We begin with a 63-residue minibinder that lays its second helix across a mostly helical patch of its target, with its first and third helices helping at the edges. The target is a MarR family winged helix-turn-helix transcriptional regulator from Nocardioides.

Here is the starting design: MKKFMTEKEYDKFYEKYEKKKFGDKKGKKKSEADKLVARFFKFVDKLAKKNPNLQKSLEKLLA

And here is the target, possibly one domain of the full protein: MTAPPRRDAVARVLAQWREVAPDVDLSPIEIIGRINRISTLLSATDQHLAETGLTRAEFDLLGALRRTGRELTPSELARETFSSGAAVTKRLKVLHSRDLIERRVDDRDHRISRISLTSAGERLHAAYLPVQLDADRELLSDLSPGDGERLAELLSVLLTQLDGRAGPSR

Backbone model:
């Protein structure tokens, strides 16, 4: 039997750990190590993002506004994009400076901002989404459709468990 | 709807969309955001010429 045809960077890390700690159950690294590595690789800028001068995180904010169809506060945007308040504030400054969002002060509490898409922001995200999804499909092309569906199911099981472990202060 | 839009057709689409969403604007001045959107649509159109599935998605967007 020949060796497996593919070796990824996590397989190398596991081989190193097996030399140092041969009696330790390293199986969690098989999964968690790969999730972390994939997440890092997915953060890299694609050509279509470079064409706009915006990051994926900035498009995620436009997406949150577009998919909810209403004005959102920065706190709501943080929840909708799984981001910190500080990250949202930074990204809103970029989007506002590019005239892709509008900011309105709340009538009842002038400390509250309400955020909505401009026409340009809506149009930009509408063109972006199919391009990003097509790029994502290409990244998944080595997986069979059945393996892709199974992976999504297993990731959902894990995500549900991790969300359930979030404390009440979350 | 199998053919790609020309630059004039893209400009006309943006003008109609802007009017529908925000009403008529005196002067019809293109903002920097409108220019960004137009450049991105041109880029996306080039990608779509090599990718029939992407072209279908864009045609739904423009319909």
């Amino acid at each position: 039997m020949t060796a497996p045809p593919r070796r990824d960077a996590v397989a190398r890390v596991l081989a190193q750990w097996r030399e140092v700690a041969p009696d330790v159950d390293l199986s969690p690294i098989e999964i968690i190590g790969r999730i972390n590595r994939i997440s890092t690789l997915l953060s890299a800028t694609d050509q279509h993002l470079a064409e706009t001068g915006l990051t994926r995180a900035e498009f995620d904010l436009l997406g949150a506004l577009r998919r909810t169809g209403r004005e959102l506060t920065p706190s709501e945007l943080a929840r909708e994009t799984f981001s910190s308040g500080a990250a949202v504030t930074k990204r809103l400054k970029v989007l506002h400076s590019r005239d892709l969002i509008e900011r309105r002060v709340d009538d009842r509490d002038h400390r509250i901002s309400r955020i909505s898409l401009t026409s340009a922001g809506e149009r930009l995200h509408a063109a972006y989404l199919p391009v990003q999804l097509d790029a994502d499909r290409e990244l998944l092309s080595d997986l069979s459709p059945g393996d892709g569906e199974r992976l999504a199911e297993l990731l959902s099981v894990l995500l549900t468990q991790l969300d359930g472990r979030a404390g009440p202060s979350r | 709807m199998k053919k790609f839009m020309t630059e004039k057709e893209y400009d006309k689409f943006y003008e109609k969309y802007e009017k529908k969403k925000f009403g008529d604007k005196k002067g019809k001045k293109k903002s920097e955001a409108d220019k960004l959107v137009a450049r991105f649509f041109k880029f996306v159109d080039k990608l779509a010429k090599k990718n029939p599935n992407l072209q279908k998605s864009l045609e739904k967007l423009l319909a």

On the binder's helix 2, L36, V37 and F40 gather around target L124, while D34 forms a salt bridge with target R123. Every structure we discuss, and every rise, fall or tie, is estimated by computation rather than measured.

## Trial 1

We change E to A at position 18 and F to K at position 22, both in helix 1. E18 hydrogen-bonds to target S119, and F22 rests against target T118 and S119. The variant ranks about level with the start, which remains our baseline. A18 meets target R123 and K22 has no lasting partner, so the original contacts seem dispensable here.

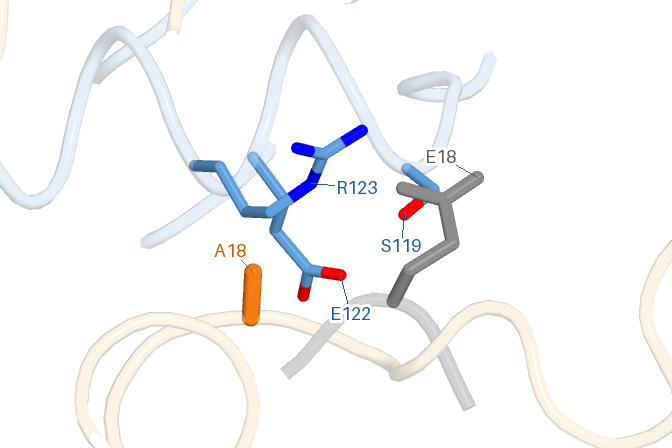
E to A at position 18 beside target S119, E122 and R123, with the old side chain gray, the new one orange and target residues blue. The close-ups each come from a single predicted structure, whose polar contacts are dashed; the text goes by what most predictions agree on, which may be fewer bonds.

## Trial 2

Next come E to N at position 18 and F to N at position 43. E18 bonds to target S119, while F43, in helix 2, lies against target Q47, H48 and E51. This ranks lower. The binder cannot be placed reliably, so we can only suspect that asparagine covers too little of the ring's patch.

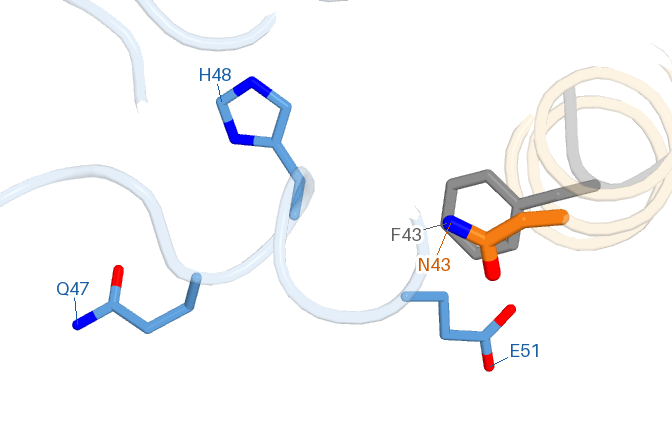
F to N at position 43, with target Q47, H48 and E51.

## Trial 3

Now take F to R at position 13, in helix 1, and E to K at position 32, in helix 2. Neither old residue touches the target steadily. The pair ranks far higher, and both edits enter the baseline. The new residues have no steady partners either, although binder F22 now leans on target R123. The added positive charge might matter, but the contacts do not explain so large a gain.

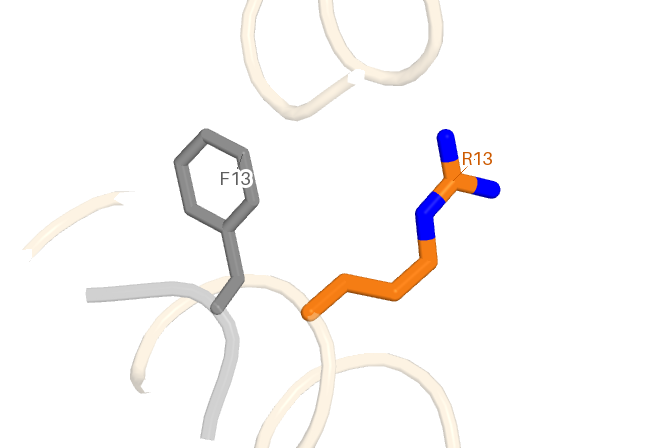
F to R at position 13, with no target residue near enough to draw.

## Trial 4

The edits are F to V at position 22 and F to Y at position 43. The first ring touches target R123, the second target Q47, H48 and E51. The design ranks far lower. V22 loses hold of the target, while Y43 hydrogen-bonds to H48 and gives up Q47. Either change, or their combination, could be responsible.

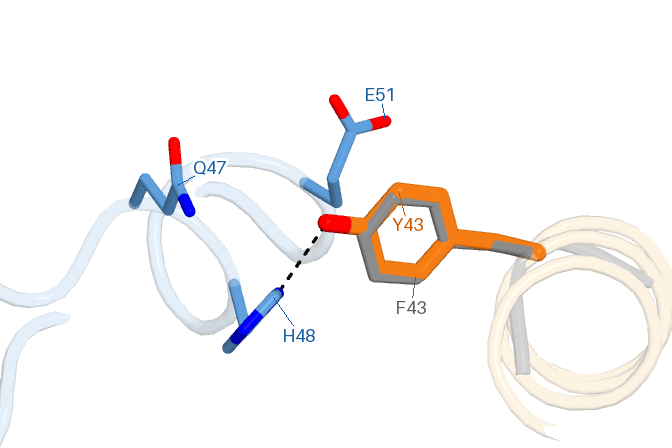
F to Y at position 43, beside target Q47, H48 and E51.

## Trial 5

Consider F to P at position 22 with R to W at position 39, in helix 2. F22 leans on target R123, and R39 has no regular target partner. The result ranks far lower, with no dependable placement. Proline lacks a backbone hydrogen-bond donor and may disturb helix 1.

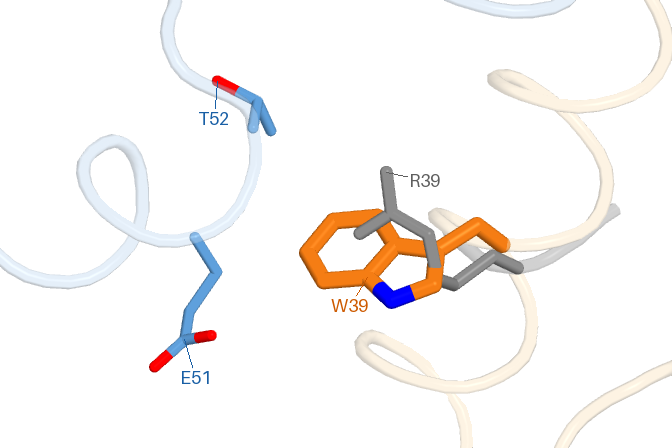
R to W at position 39, near target E51 and T52.

## Trial 6

We try K to R at position 21, in helix 1, and A to L at position 33, in helix 2. K21 touches target R123, and A33 meets D99 in a target loop. Together they rank far lower. The pose is uncertain, though larger side chains could crowd this edge of the interface.

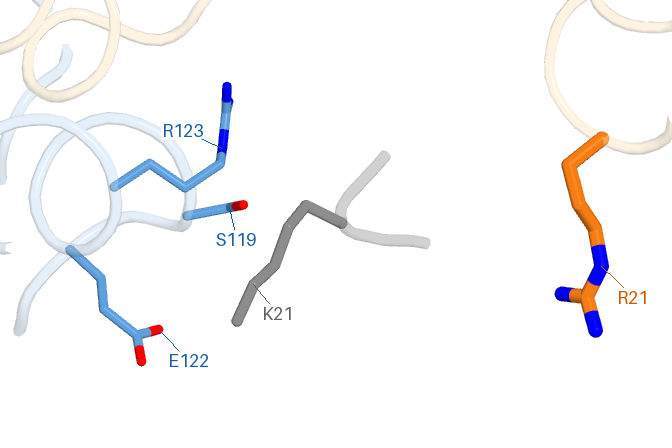
K to R at position 21, overlaid on the baseline pose with target S119, E122 and R123.

## Trial 7

Within helix 1, we make D to N at position 11 and F to L at position 22. D11 has no steady target contact, while F22 touches target R123. This variant ranks far lower. N11 gains a hydrogen bond to R123, but L22 falls out of contact. A new hydrogen bond, then, does not guarantee a better design.

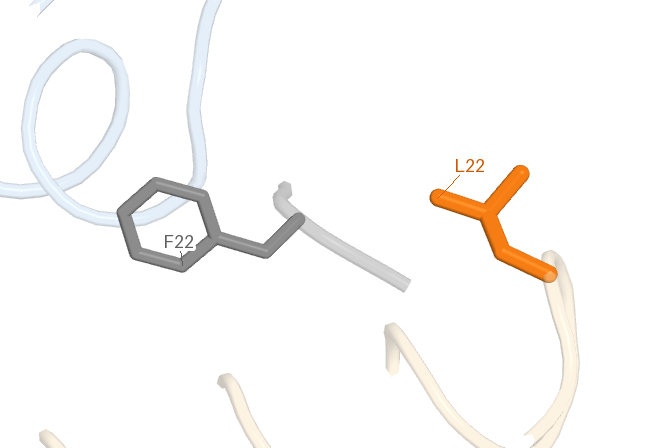
F to L at position 22, with no target residue within drawing range.

## Trial 8

Here we have R to M at position 39 and F to M at position 40. R39 stays mostly clear of the target, whereas F40 nestles among target H48, E51, T52, L124, A127 and Y128. The pair ranks far lower. M40 keeps only T52, L124 and Y128, and M39 adds no contact. A flexible chain probably fills this site less well than a broad ring.

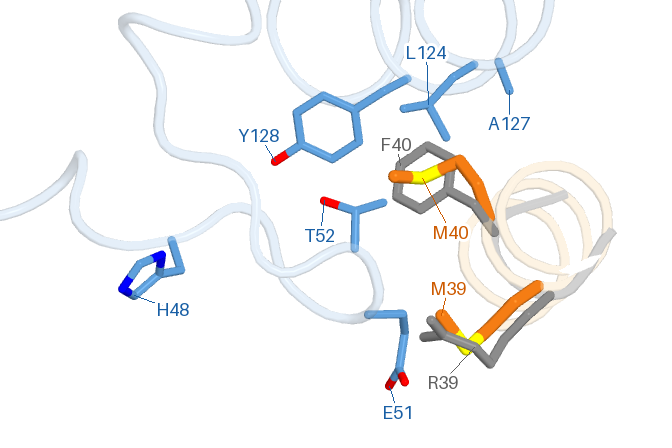
R to M at position 39 and F to M at position 40, with target H48, E51, T52, L124, A127 and Y128.

## Trial 9

Next are K to Y at position 21 and D to A at position 34. Both old residues engage target R123, D34 through its salt bridge. Against the baseline, this ranks far lower. No trustworthy pose emerges, but alanine cannot pair with arginine's charge, which is a plausible cost.

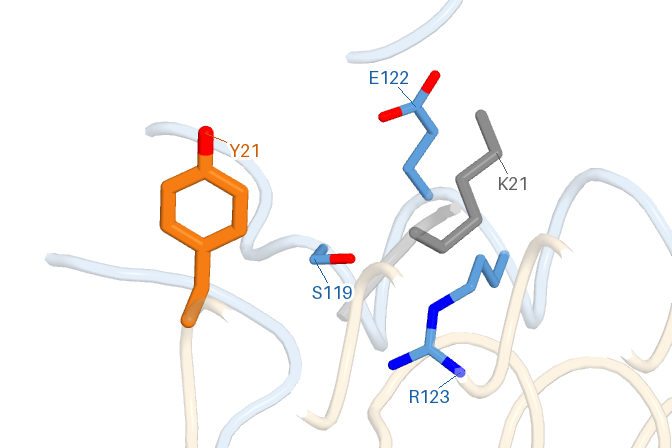
K to Y at position 21, overlaid on the baseline pose with target S119, E122 and R123.

## Trial 10

We pair F to T at position 40 with L to A at position 54. F40 spans the site from target H48 to Y128, and L54, in helix 3, covers target P130, V131 and D134. The design ranks far lower. T40 retains just L124 and Y128, A54 disengages, and the binder shifts, losing the D34 salt bridge. The larger hydrophobic side chains appear to hold it in register.

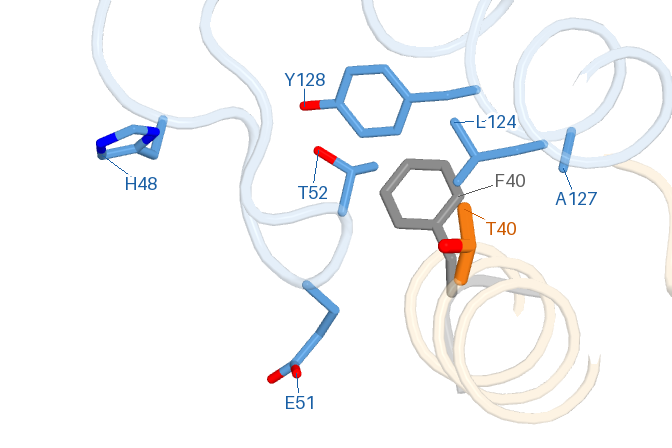
F to T at position 40, among target H48, E51, T52, L124, A127 and Y128.

## Trial 11

Now come R to Y at position 39, which lacks a steady partner, and L to F at position 54, which sits on target P130, V131 and D134. They rank far lower. Without a reliable pose, we can only guess that a rigid ring fits leucine's spot poorly.

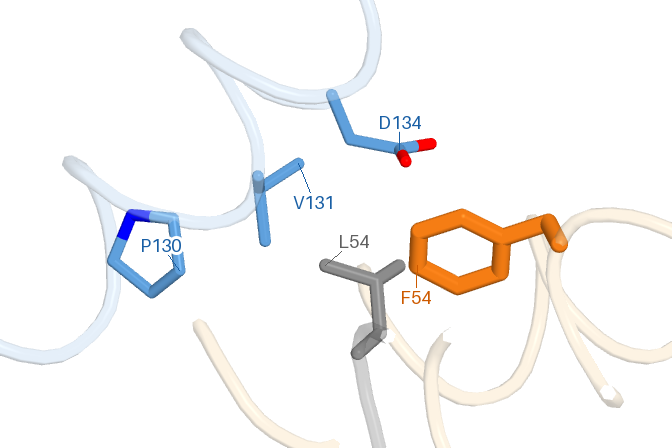
L to F at position 54, overlaid on the baseline pose with target P130, V131 and D134.

## Trial 12

We return to the partners of target R123, with K to G at position 21 and D to S at position 34. This ranks far lower, and the binder's placement is unclear. Glycine may loosen helix 1, and serine cannot supply the salt bridge's negative charge.

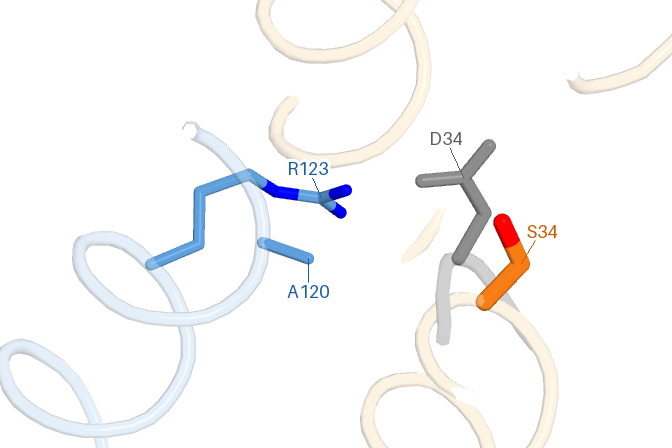
D to S at position 34, beside target A120 and R123.

## Trial 13

On helix 2, we make F to Y at position 43 and D to Y at position 45. F43 touches target Q47, H48 and E51, while D45 has no lasting target contact. The variant ranks higher and becomes the baseline. Y43 hydrogen-bonds to H48, and binder L47 takes over from F40 against that histidine. Y45 finds no steady partner. The same bond appeared in trial 4, so we cannot simply credit it.

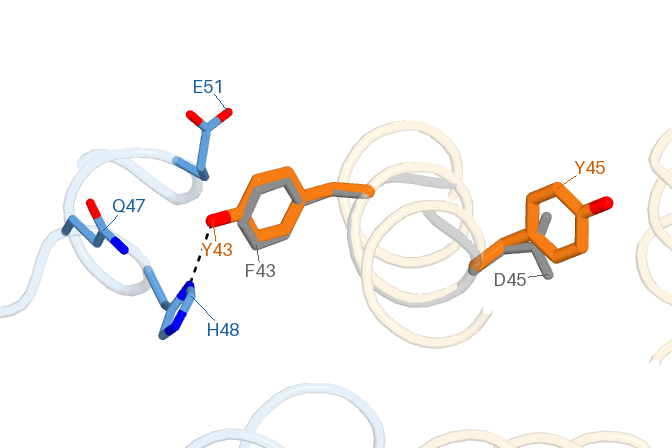
F to Y at position 43 and D to Y at position 45, with target Q47, H48 and E51.

## Trial 14

Take D to E at position 34 and V to A at position 37. D34 pairs with target R123, and V37 fits against target A120, R123 and L124. The result ranks lower. Both new residues merely graze the target. Glutamate keeps the charge but not the bridge, suggesting that length matters, and alanine probably leaves a gap.

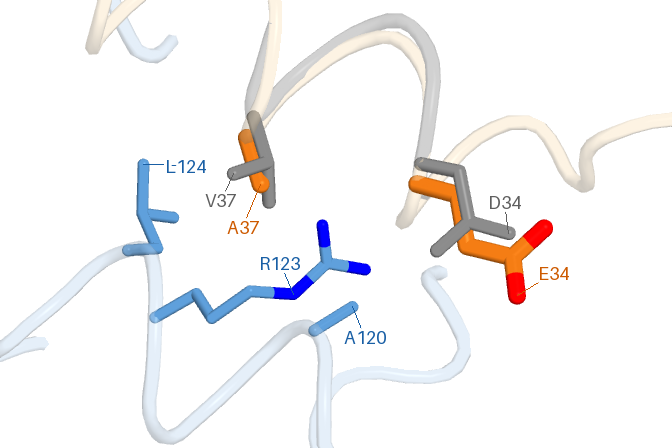
D to E at position 34 and V to A at position 37, with target A120, R123 and L124.

## Trial 15

We now make F to V at position 22 and Y to F at position 43. In this baseline F22 only brushes target R123, while Y43 bonds to target H48 and touches E51. The design ranks higher, and both edits carry forward. V22 skims target S119 and R123, F43 regains Q47, and binder F40 returns to H48. Since V22 also appeared in trial 4, its effect may depend on the surrounding sequence.

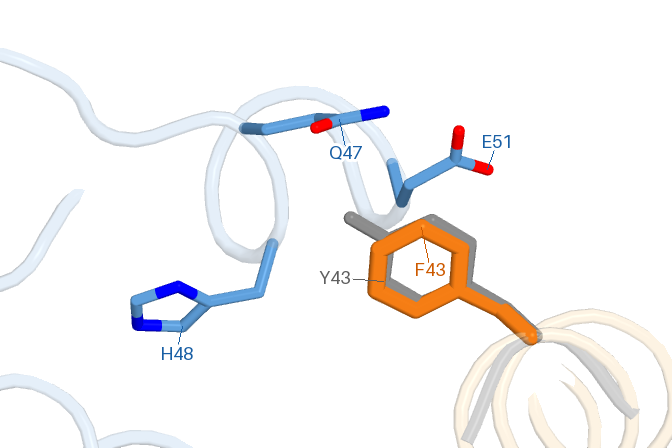
Y to F at position 43, beside target Q47, H48 and E51.

## Trial 16

The edits are V to E at position 37 and F to M at position 40. V37 meets target A120, R123 and L124, and F40 fills the neighboring site. This ranks far lower. E37 forms a salt bridge with R123 while binder D34 loses its own, and M40 again misses target H48, E51 and A127. The design seems to sacrifice packing just to exchange bridges.

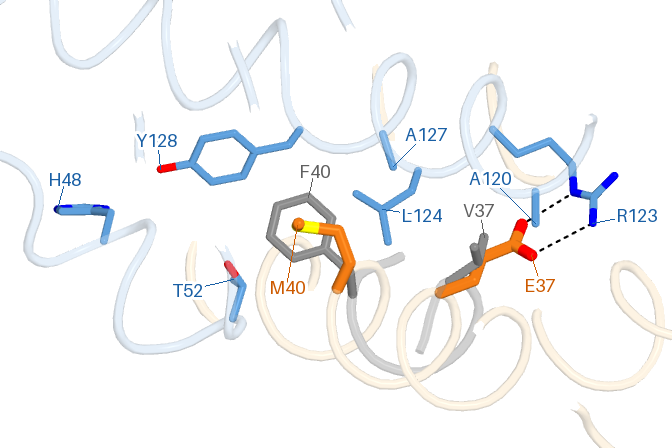
V to E at position 37 and F to M at position 40, with target H48, T52, A120, R123, L124, A127 and Y128.

## Trial 17

We combine A to I at position 33 with F to Q at position 43. A33 touches target D99, and F43 covers target Q47, H48 and E51. The combination ranks far lower. I33 meets target L100 and A120 instead, Q43 keeps only E51, and binder L36 and F40 both lose contacts. Added bulk at one end and a missing ring at the other may unseat helix 2.

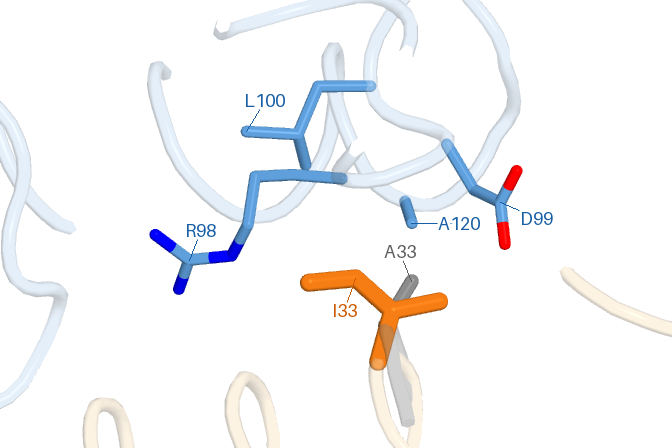
A to I at position 33, with target R98, D99, L100 and A120.

## What this target wants

The best design comes from trial 15 and ranks far higher than the start: MKKFMTEKEYDKRYEKYEKKKVGDKKGKKKSKADKLVARFFKFVYKLAKKNPNLQKSLEKLLA

It carries F to R at position 13, F to V at position 22, E to K at position 32 and D to Y at position 45. Its interface is confidently predicted, yet none of these residues makes a firm target contact, and none was tested alone.

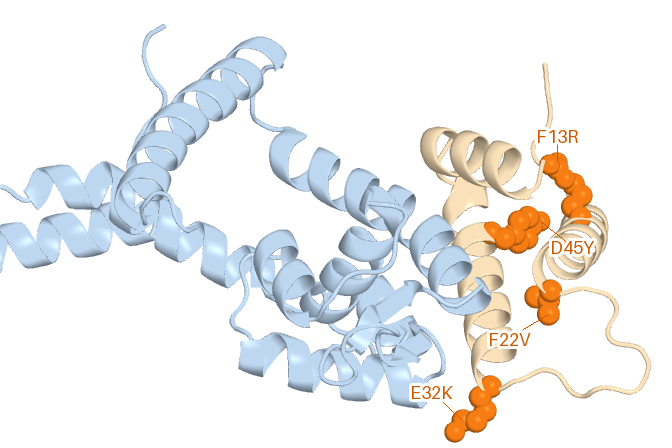
The final complex, with the target pale blue, the binder pale orange and side chains that differ from the start as orange spheres.

The predictions favor preserving the face of helix 2: phenylalanine at 40 between target H48 and Y128, an aromatic ring at 43 against target H48 and E51, and aliphatic L36 and V37 on target L124. Around that core, they favor a small alanine at 33, aspartate at 34 for target R123, and leucine at 54 over target P130 and V131. With the caution that edits came in pairs, they argue against replacing the central rings with nonaromatic side chains, shrinking or charging 37, enlarging 33, resizing 54, or disturbing the salt bridge at 34.